The target is the FKBP-type PPIase domain of trigger factor from Salinispora arenicola.

Target sequence: GDFVQIDLNATVDGEEVPGGSASNLSHEVGSKQLLPGLDEAVVGLAAGASTTFTTQLVGGDHAGRDAEVSVTVRTVKEKELP

Starting antibody Fv, numbered sequentially along each chain: VH: QVQLQQSDAELVKPGASVKISCKASGYTDTFYFIHWVKQKPEQGLEWIGYIFMDTGKTKYNEKFKGKATLTADKSSSTAYMQLNSLTSEDSAVYFCKMNKGSYWGQGTTLTVSS VL: DIVMTQSQKFMSTSLGNRVSVTCKASQNVYSYVAWFQQKPGQSPKTLIYSASNRASGVPDRFTGSGSGTDFTLTINNVQSEDLAEYFCQQTYDTPLTFGGGTKLEIK

In silico complex, binder last:
């Protein structure tokens, strides 16, 4: 439920994917948006921490192919409840 | 500054093996790939394969399977390419290239001579 | 394997001119093409990635364009230091094949 500000970098077969890099992206943890495996990768990471994970791309020119993804957590913001 | 430093030129006899190194400096992350490229004099460039420094995962051009073996020591930020059973066809300049930032090593000249 | 064809092996131009180096892929590679410059006795230098993105430190007189199978590297206002060989490479699917190169002469 928390929001994280993250940087992402994705590669396929050792090369950057167009549109596969994003900086300071807002993502709600648990939403299962953006990439398969992202929520699991960021659980428990502190601000400034990085990790890598492998995901199968669901769209784009490389749909169905594995990508190596780096994620860095910049900040963590708790979700405000209505 | 990121730099890729390759090992020195090699002069070897047919049938020998060599191991070429490629050390990355000025980069602290392990999320990068090192590609290896062959260039014969006055000829084009051939992609040999890559290694993912973070995990050691490799992929090879089928043409170079059995000829080249890619390894890595991520604690020293060094990738290696071993070339086996050398023949005169292996005489070339070999480059390493980092995907991130698109940095190239200075090249390692291999001469296989009898 | 995806074949990358640079039909012009040699090109000659004058300082200040505009030149275009072409590269054709044997199948759709979308935008996954890089361009490299290699001066005599040196390692290649990345100019363009993802068809149109300039690598850091590359002058803006170098531009890349194209998608699918047809790609172009354009050099505006050619300078004497642009004497080099230029290679394209598809980065879509392994083996990551290169074009045969185009040597640019400055007369």

Every structure here, and every gain, loss or tie, is computed rather than measured.

## Candidate 1

First comes heavy-chain Phe33Leu/Phe52His/Lys59Tyr. Predicted verdict: a large loss. In the starting design, Phe33 lies against target Thr11, Gly14 and Glu68, Phe52 also meets Glu68, and Lys59 forms a salt bridge with target Asp13. The mutant cannot be placed reliably, but shrinking both rings and removing a paired charge are plausible costs.

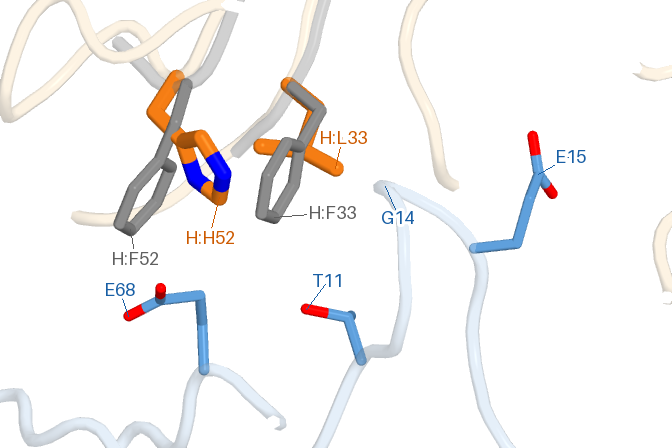
Heavy-chain Phe33Leu/Phe52His overlaid on the earlier pose near target Thr11, Gly14 and Glu68, with old side chains gray, new ones orange and target residues blue. The close-ups each come from a single predicted structure, whose polar contacts are dashed; a bond that most other predictions lack is treated as absent in the text.

## Candidate 2

Grafting heavy-chain Phe31Leu/Phe52Glu and light-chain Ser31Gly onto the running best, still the starting design, loosens its predicted grip. Phe31 normally covers target Thr11, Thr52, Glu68, Val69 and Ser70, while Ser31 only grazes Pro18. The new pose is uncertain, though Glu52 would bring an acid up to target Glu68, inviting repulsion.

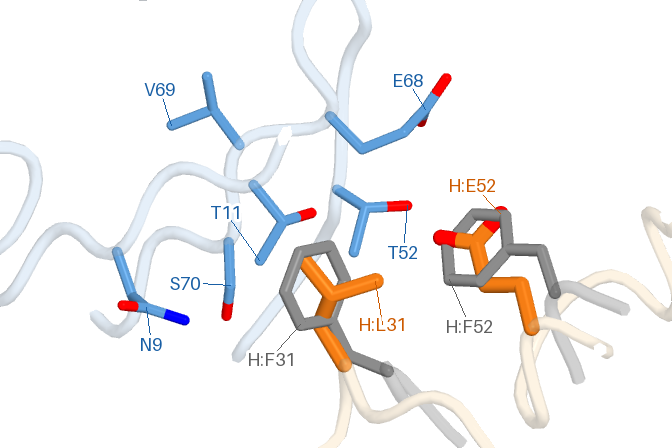
Heavy-chain Phe31Leu/Phe52Glu near target Thr11, Thr52, Glu68 and Ser70.

## Candidate 3

Consider heavy-chain Tyr50Arg with light-chain Ser50Arg/Thr94Lys. The set badly hurts predicted binding. Tyr50 and Thr94 both contact target Asp13, and Ser50 brushes Pro18. No dependable pose emerges. Positive charge might seem to suit Asp13, but heavy-chain Lys59 already pairs with it, and more long cations may crowd the site.

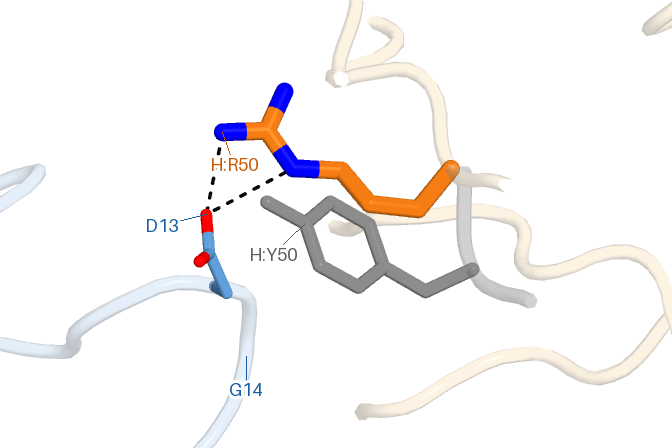
Heavy-chain Tyr50Arg near target Asp13 and Gly14.

## Candidate 4

In the model, heavy-chain Phe33Tyr/Lys97Glu/Lys100Arg renders the binder far less sticky. The binding geometry is unresolved, but Lys97Glu is the natural suspect, since it trades a salt bridge to target Glu15 for a like charge. Tyr33 also adds a hydroxyl at a packed site, whereas Lys100 was only skimming target Asn9 and Glu16.

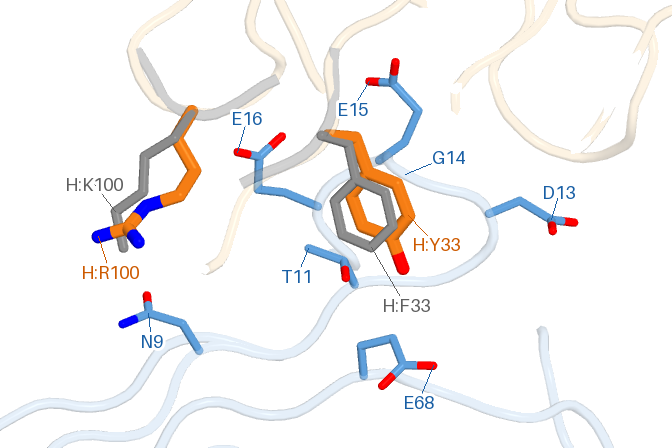
Heavy-chain Lys100Arg/Phe33Tyr overlaid on the earlier pose near target Asn9, Thr11, Glu16 and Glu68.

## Candidate 5

According to the prediction, heavy-chain Phe31Leu/Asp54Lys binds about as well as the running best. Leu31 covers a smaller patch, target Ser50 and Ser70, and Lys54, like the aspartate before it, hardly reaches the target. Leucine thus seems tolerable here, hinting that candidate 2 suffered from its other mutations. Neither change is kept.

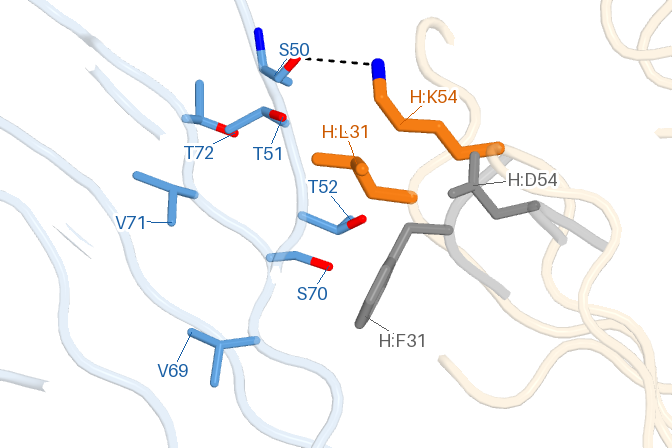
Heavy-chain Phe31Leu/Asp54Lys near target Ser50, Thr52 and Ser70.

## Candidate 6

By the model's reckoning, light-chain Tyr32Asn/Ser50Tyr/Thr94Asp is a weaker binder than the running best. Tyr32 spans target Val17, Pro18, Asp61 and His62 and hydrogen-bonds to Asp61. Asparagine is probably too small to replace it, and Asp94 would face target Asp13, though there is no trustworthy pose to check either idea.

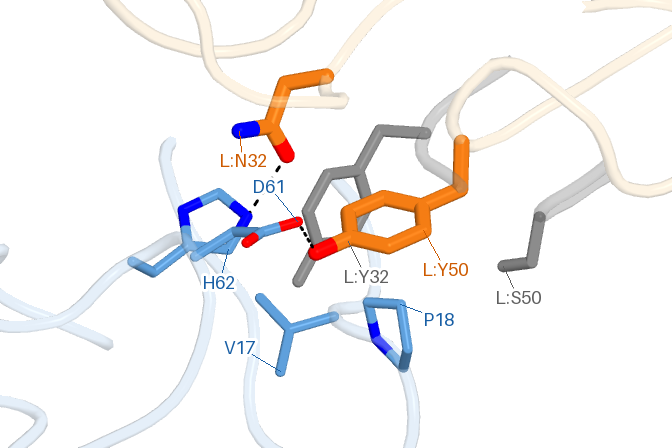
Light-chain Tyr32Asn/Ser50Tyr near target Val17, Pro18, Asp61 and His62.

## Candidate 7

Next is light-chain Thr91His/Leu96His. Predicted verdict: a gain. Both original CDR-L3 residues rest against target Glu15. His91 stays there, while His96 contacts Asp13 instead. Polar rings may suit this acidic loop better than threonine and leucine do.

Nearby, heavy-chain Tyr50 gains contact with target Gly14 and light-chain Tyr92 adds a backbone hydrogen bond to His62, although light-chain Tyr32 loses its bond to Asp61. This becomes the running best.

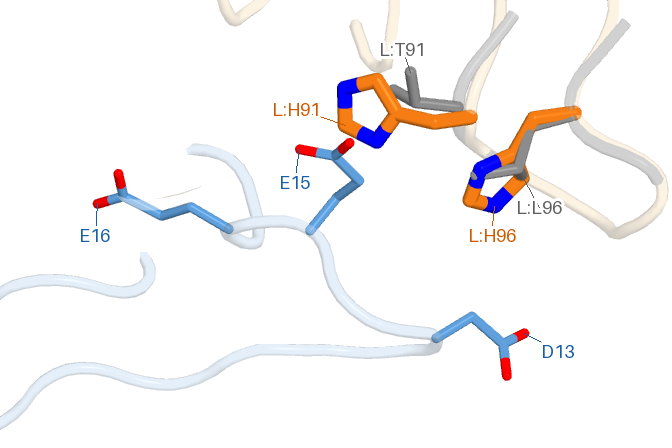
Light-chain Thr91His/Leu96His near target Asp13, Glu15 and Glu16.

## Candidate 8

Adding heavy-chain Tyr50Phe/Phe52Tyr and light-chain Tyr92Phe tightens the predicted grip. Phe50 gives up the hydrogen bond to target Asp13 but still lies against Asp13 and Gly14. Tyr52 remains on Glu68. Phe92 keeps its packing on target Asp61 and His62 while losing hydrogen bonds to Asp61 and Arg65.

The contacts do not explain the gain, though they suggest that the rings matter more than the removed hydroxyls. All three mutations carry forward.

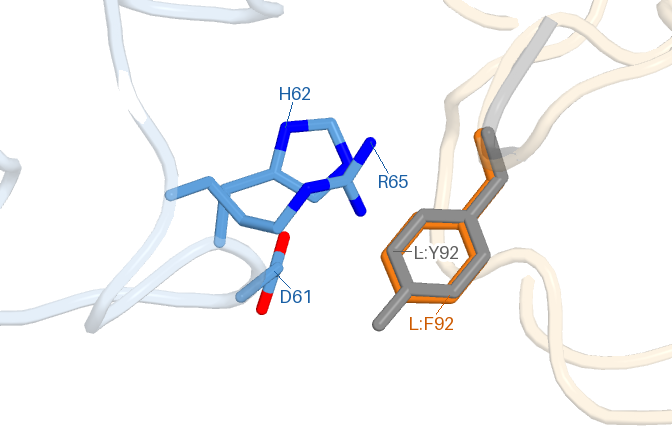
Light-chain Tyr92Phe near target Asp61, His62 and Arg65.

## Candidate 9

Take heavy-chain Asp54Ala with light-chain Tyr30Arg. The pair leaves predicted binding about unchanged. Ala54 loses a marginal contact with target Thr52. Where Tyr30 leaned on target Asp61, Arg30 hydrogen-bonds to the backbone of Asp61 and Ala63 and lies against Arg65. That neighboring positive charge may offset the new bonds. The running best stands.

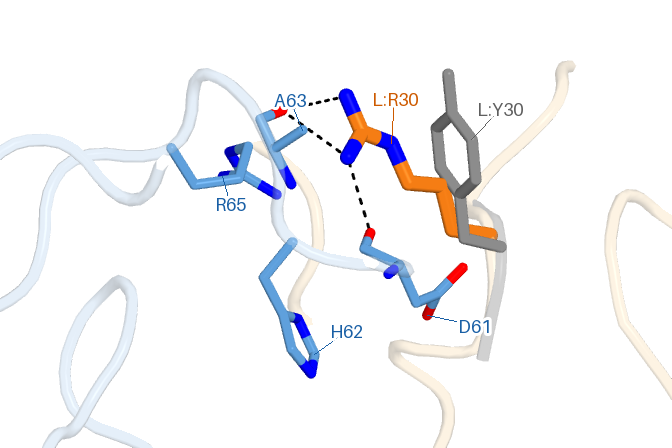
Light-chain Tyr30Arg near target Asp61, Ala63 and Arg65, with the old binder overlaid on the new pose.

## Candidate 10

Heavy-chain Phe33His/Phe50Tyr/Tyr52Phe makes the modelled binder less sticky. His33 keeps target Thr11 and Gly14 but loses Glu68. Positions 50 and 52 revert to their starting residues with their packing partners unchanged. The cost could lie in the smaller, more polar ring at 33, in undoing part of candidate 8, or both.

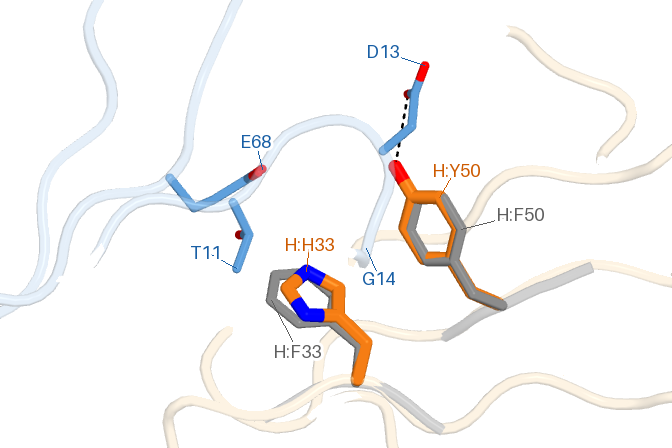
Heavy-chain Phe33His/Phe50Tyr near target Thr11, Asp13, Gly14 and Glu68.

## Candidate 11

Heavy-chain Thr30Asp/Asp54Ala with light-chain Tyr30Arg is predicted to bind much like the running best. This is candidate 9 plus a mutation at heavy-chain position 30, where neither residue holds a steady contact. Arg30 again bonds to the backbone of target Asp61 and Ala63 without a net benefit, and nothing is kept.

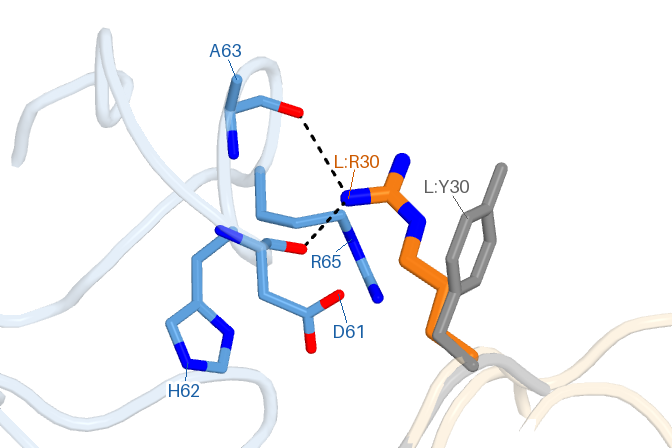
Light-chain Tyr30Arg near target Asp61, Ala63 and Arg65, with the old binder overlaid on the new pose.

## Candidate 12

The model rates heavy-chain Phe33His with light-chain Phe92Ser a far weaker binder. His33 again misses target Glu68, and Ser92 loses the packing on Asp61 and His62, leaving a backbone hydrogen bond to Arg65. The pose shifts, and heavy-chain Phe31 comes away from target Thr52, Glu68 and Val69. The two phenylalanines may help hold the binder in register.

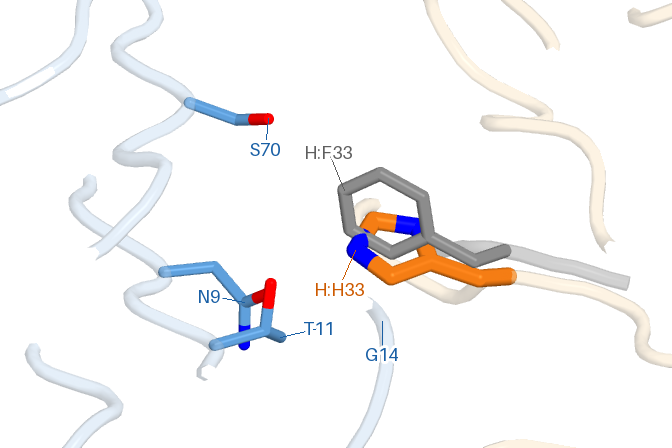
Heavy-chain Phe33His near target Thr11 and Gly14, with the old binder overlaid on the new pose.

## Candidate 13

Now for heavy-chain Thr30Asp/Asp54Ala. Predicted verdict: neutral. Neither new residue steadily touches the target, and only Asp54's glancing contact with target Thr52 disappears, so there is little to gain or lose. The tie also suggests that light-chain Tyr30Arg was itself roughly neutral in candidate 11. Candidate 8 remains the running best.

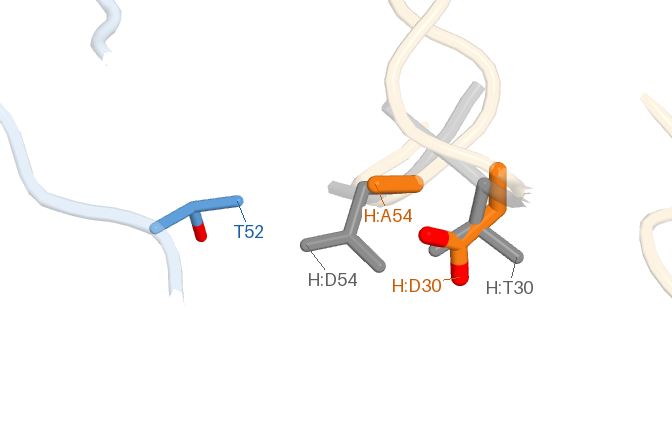
Heavy-chain Thr30Asp/Asp54Ala near target Thr52.

## Candidate 14

Grafting on heavy-chain Met53Ile/Asp54Ala and light-chain Ser31Ile improves the predicted grip. Ile31 meets target Pro18 as serine did, but offers a larger nonpolar surface to the proline ring. Position 53 has no steady contact before or after, and 54 stays marginal. Beside them, heavy-chain Tyr52 gains a hydrogen bond to target Thr52, and heavy-chain Phe31 moves from Glu68 and Val69 toward Ser50 and Thr51.

Asp54Ala has so far appeared only in ties, so one or both isoleucines probably contribute. This is the new running best.

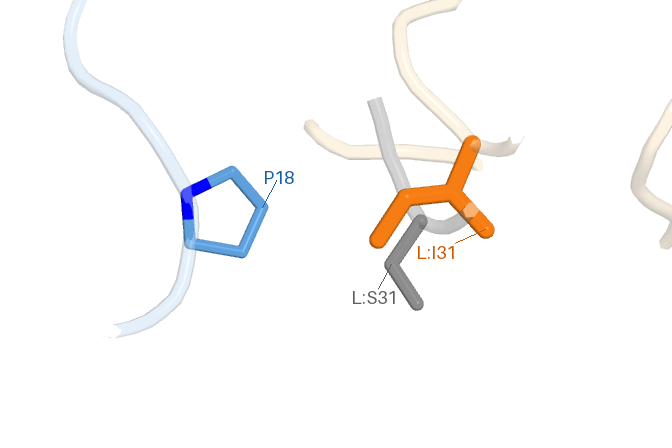
Light-chain Ser31Ile beside target Pro18.

## Candidate 15

Consider heavy-chain Tyr52Phe with light-chain Tyr30Lys/Phe92Gly. Together they sharply reduce predicted binding. Phe52 keeps target Glu68 but loses Thr52, hydrogen bond included. Gly92 retains a backbone bond to target Arg65 but has no side chain to cover Asp61 and His62. Lys30 adds a bond to the Asp61 backbone, apparently too little to compensate.

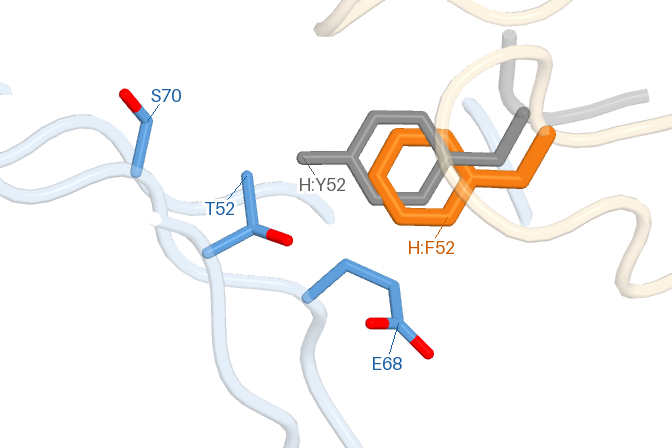
Heavy-chain Tyr52Phe near target Thr52, Glu68 and Ser70.

## Candidate 16

In the model, heavy-chain Phe33Asn with light-chain Tyr30Ile leaves the binder less sticky. Ile30 preserves the contact with target Asp61, but Asn33 reaches only Gly14, abandoning Thr11 and Glu68. Heavy-chain Tyr52 also loses its bond to target Thr52, and heavy-chain Lys97 its salt bridge to Glu15. Removing the ring at 33 seems to unsettle other contacts too.

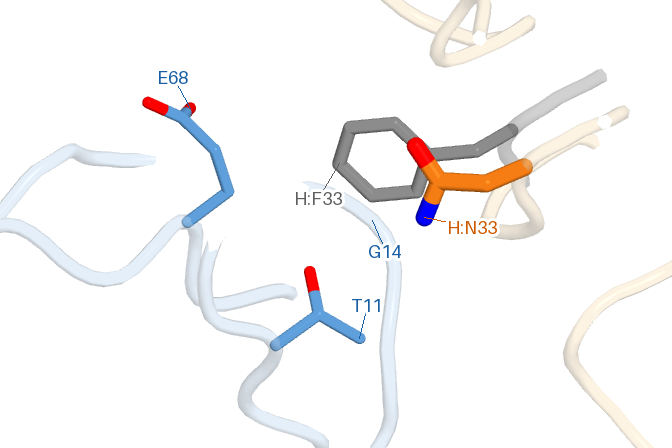
Heavy-chain Phe33Asn near target Thr11, Gly14 and Glu68.

## Candidate 17

According to the prediction, heavy-chain Phe50Tyr/Tyr52Arg with light-chain Phe92Leu binds worse than the running best. Arg52 keeps the hydrogen bond to target Thr52 and forms a salt bridge with Glu68, while Tyr50 packs as Phe50 did. Leu92 holds target His62 but loses Asp61. The new bridge may add little because heavy-chain Lys57 already pairs with Glu68, and two aromatic rings are gone.

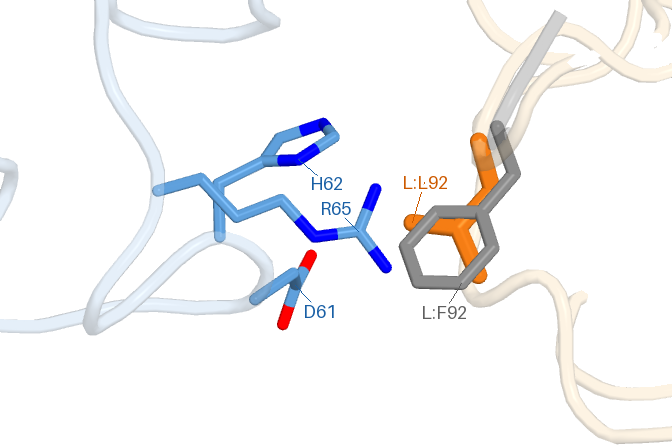
Light-chain Phe92Leu near target Asp61, His62 and Arg65.

## Candidate 18

By the model's reckoning, light-chain Tyr30Leu/Ser50Gly/Phe92Asn is a much weaker binder. It removes two rings that rest on target Asp61, along with a faint contact to Pro18. The resulting pose is unreliable, but the loss fits the other replacements of Phe92.

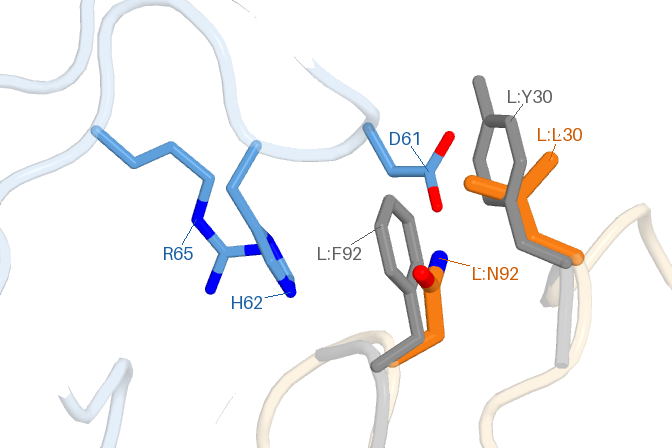
Light-chain Tyr30Leu/Phe92Asn overlaid on the earlier pose near target Asp61, His62 and Arg65.

## The resulting design

Candidate 14 is the overall best, with a confidently modelled interface and far better predicted binding than the start. It carries heavy-chain Tyr50Phe/Phe52Tyr/Met53Ile/Asp54Ala and light-chain Ser31Ile/Thr91His/Tyr92Phe/Leu96His.

Final sequence: VH: QVQLQQSDAELVKPGASVKISCKASGYTDTFYFIHWVKQKPEQGLEWIGFIYIATGKTKYNEKFKGKATLTADKSSSTAYMQLNSLTSEDSAVYFCKMNKGSYWGQGTTLTVSS VL: DIVMTQSQKFMSTSLGNRVSVTCKASQNVYIYVAWFQQKPGQSPKTLIYSASNRASGVPDRFTGSGSGTDFTLTINNVQSEDLAEYFCQQHFDTPHTFGGGTKLEIK

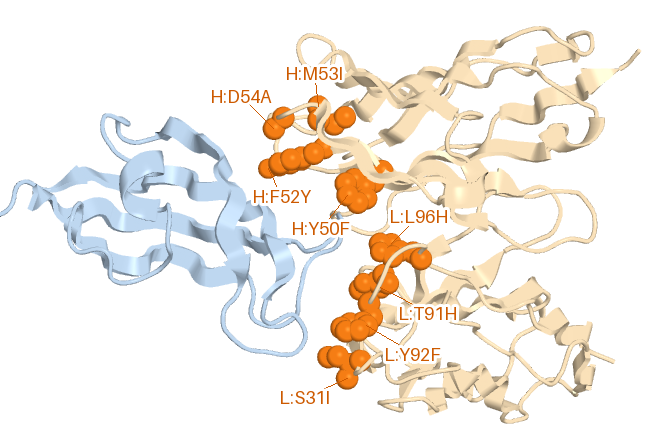
The final complex, with the target pale blue, the binder pale orange and side chains that differ from the start as orange spheres.

## What the target wants

The predictions favor aromatic packing combined with well-placed positive charges. Because mutations came in groups, preferences at single positions remain inferences.

On the heavy chain, they favor Phe33 across target Thr11, Gly14 and Glu68, Phe50 on Asp13 and Gly14, and Tyr52 on Thr52 and Glu68. Heavy-chain Lys57, Lys59 and Lys97 pair with target Glu68, Asp13 and Glu15 respectively, and heavy-chain His35 hydrogen-bonds to Gly14 and Glu15.

On the light chain, they favor histidines at 91 and 96 against target Glu15 and Asp13, nonpolar Ile31 on Pro18, and the rings of Tyr32 and Phe92 over Asp61 and His62. Heavy-chain positions 30, 31 and 54 and light-chain position 30 appear more forgiving.

The predictions disfavor replacing heavy-chain Phe33, losing the ring at light-chain 92, placing acids opposite target Asp13, Glu15 or Glu68, and crowding extra cations around acids that already have partners. An added hydrogen bond or salt bridge does not by itself assure better predicted binding.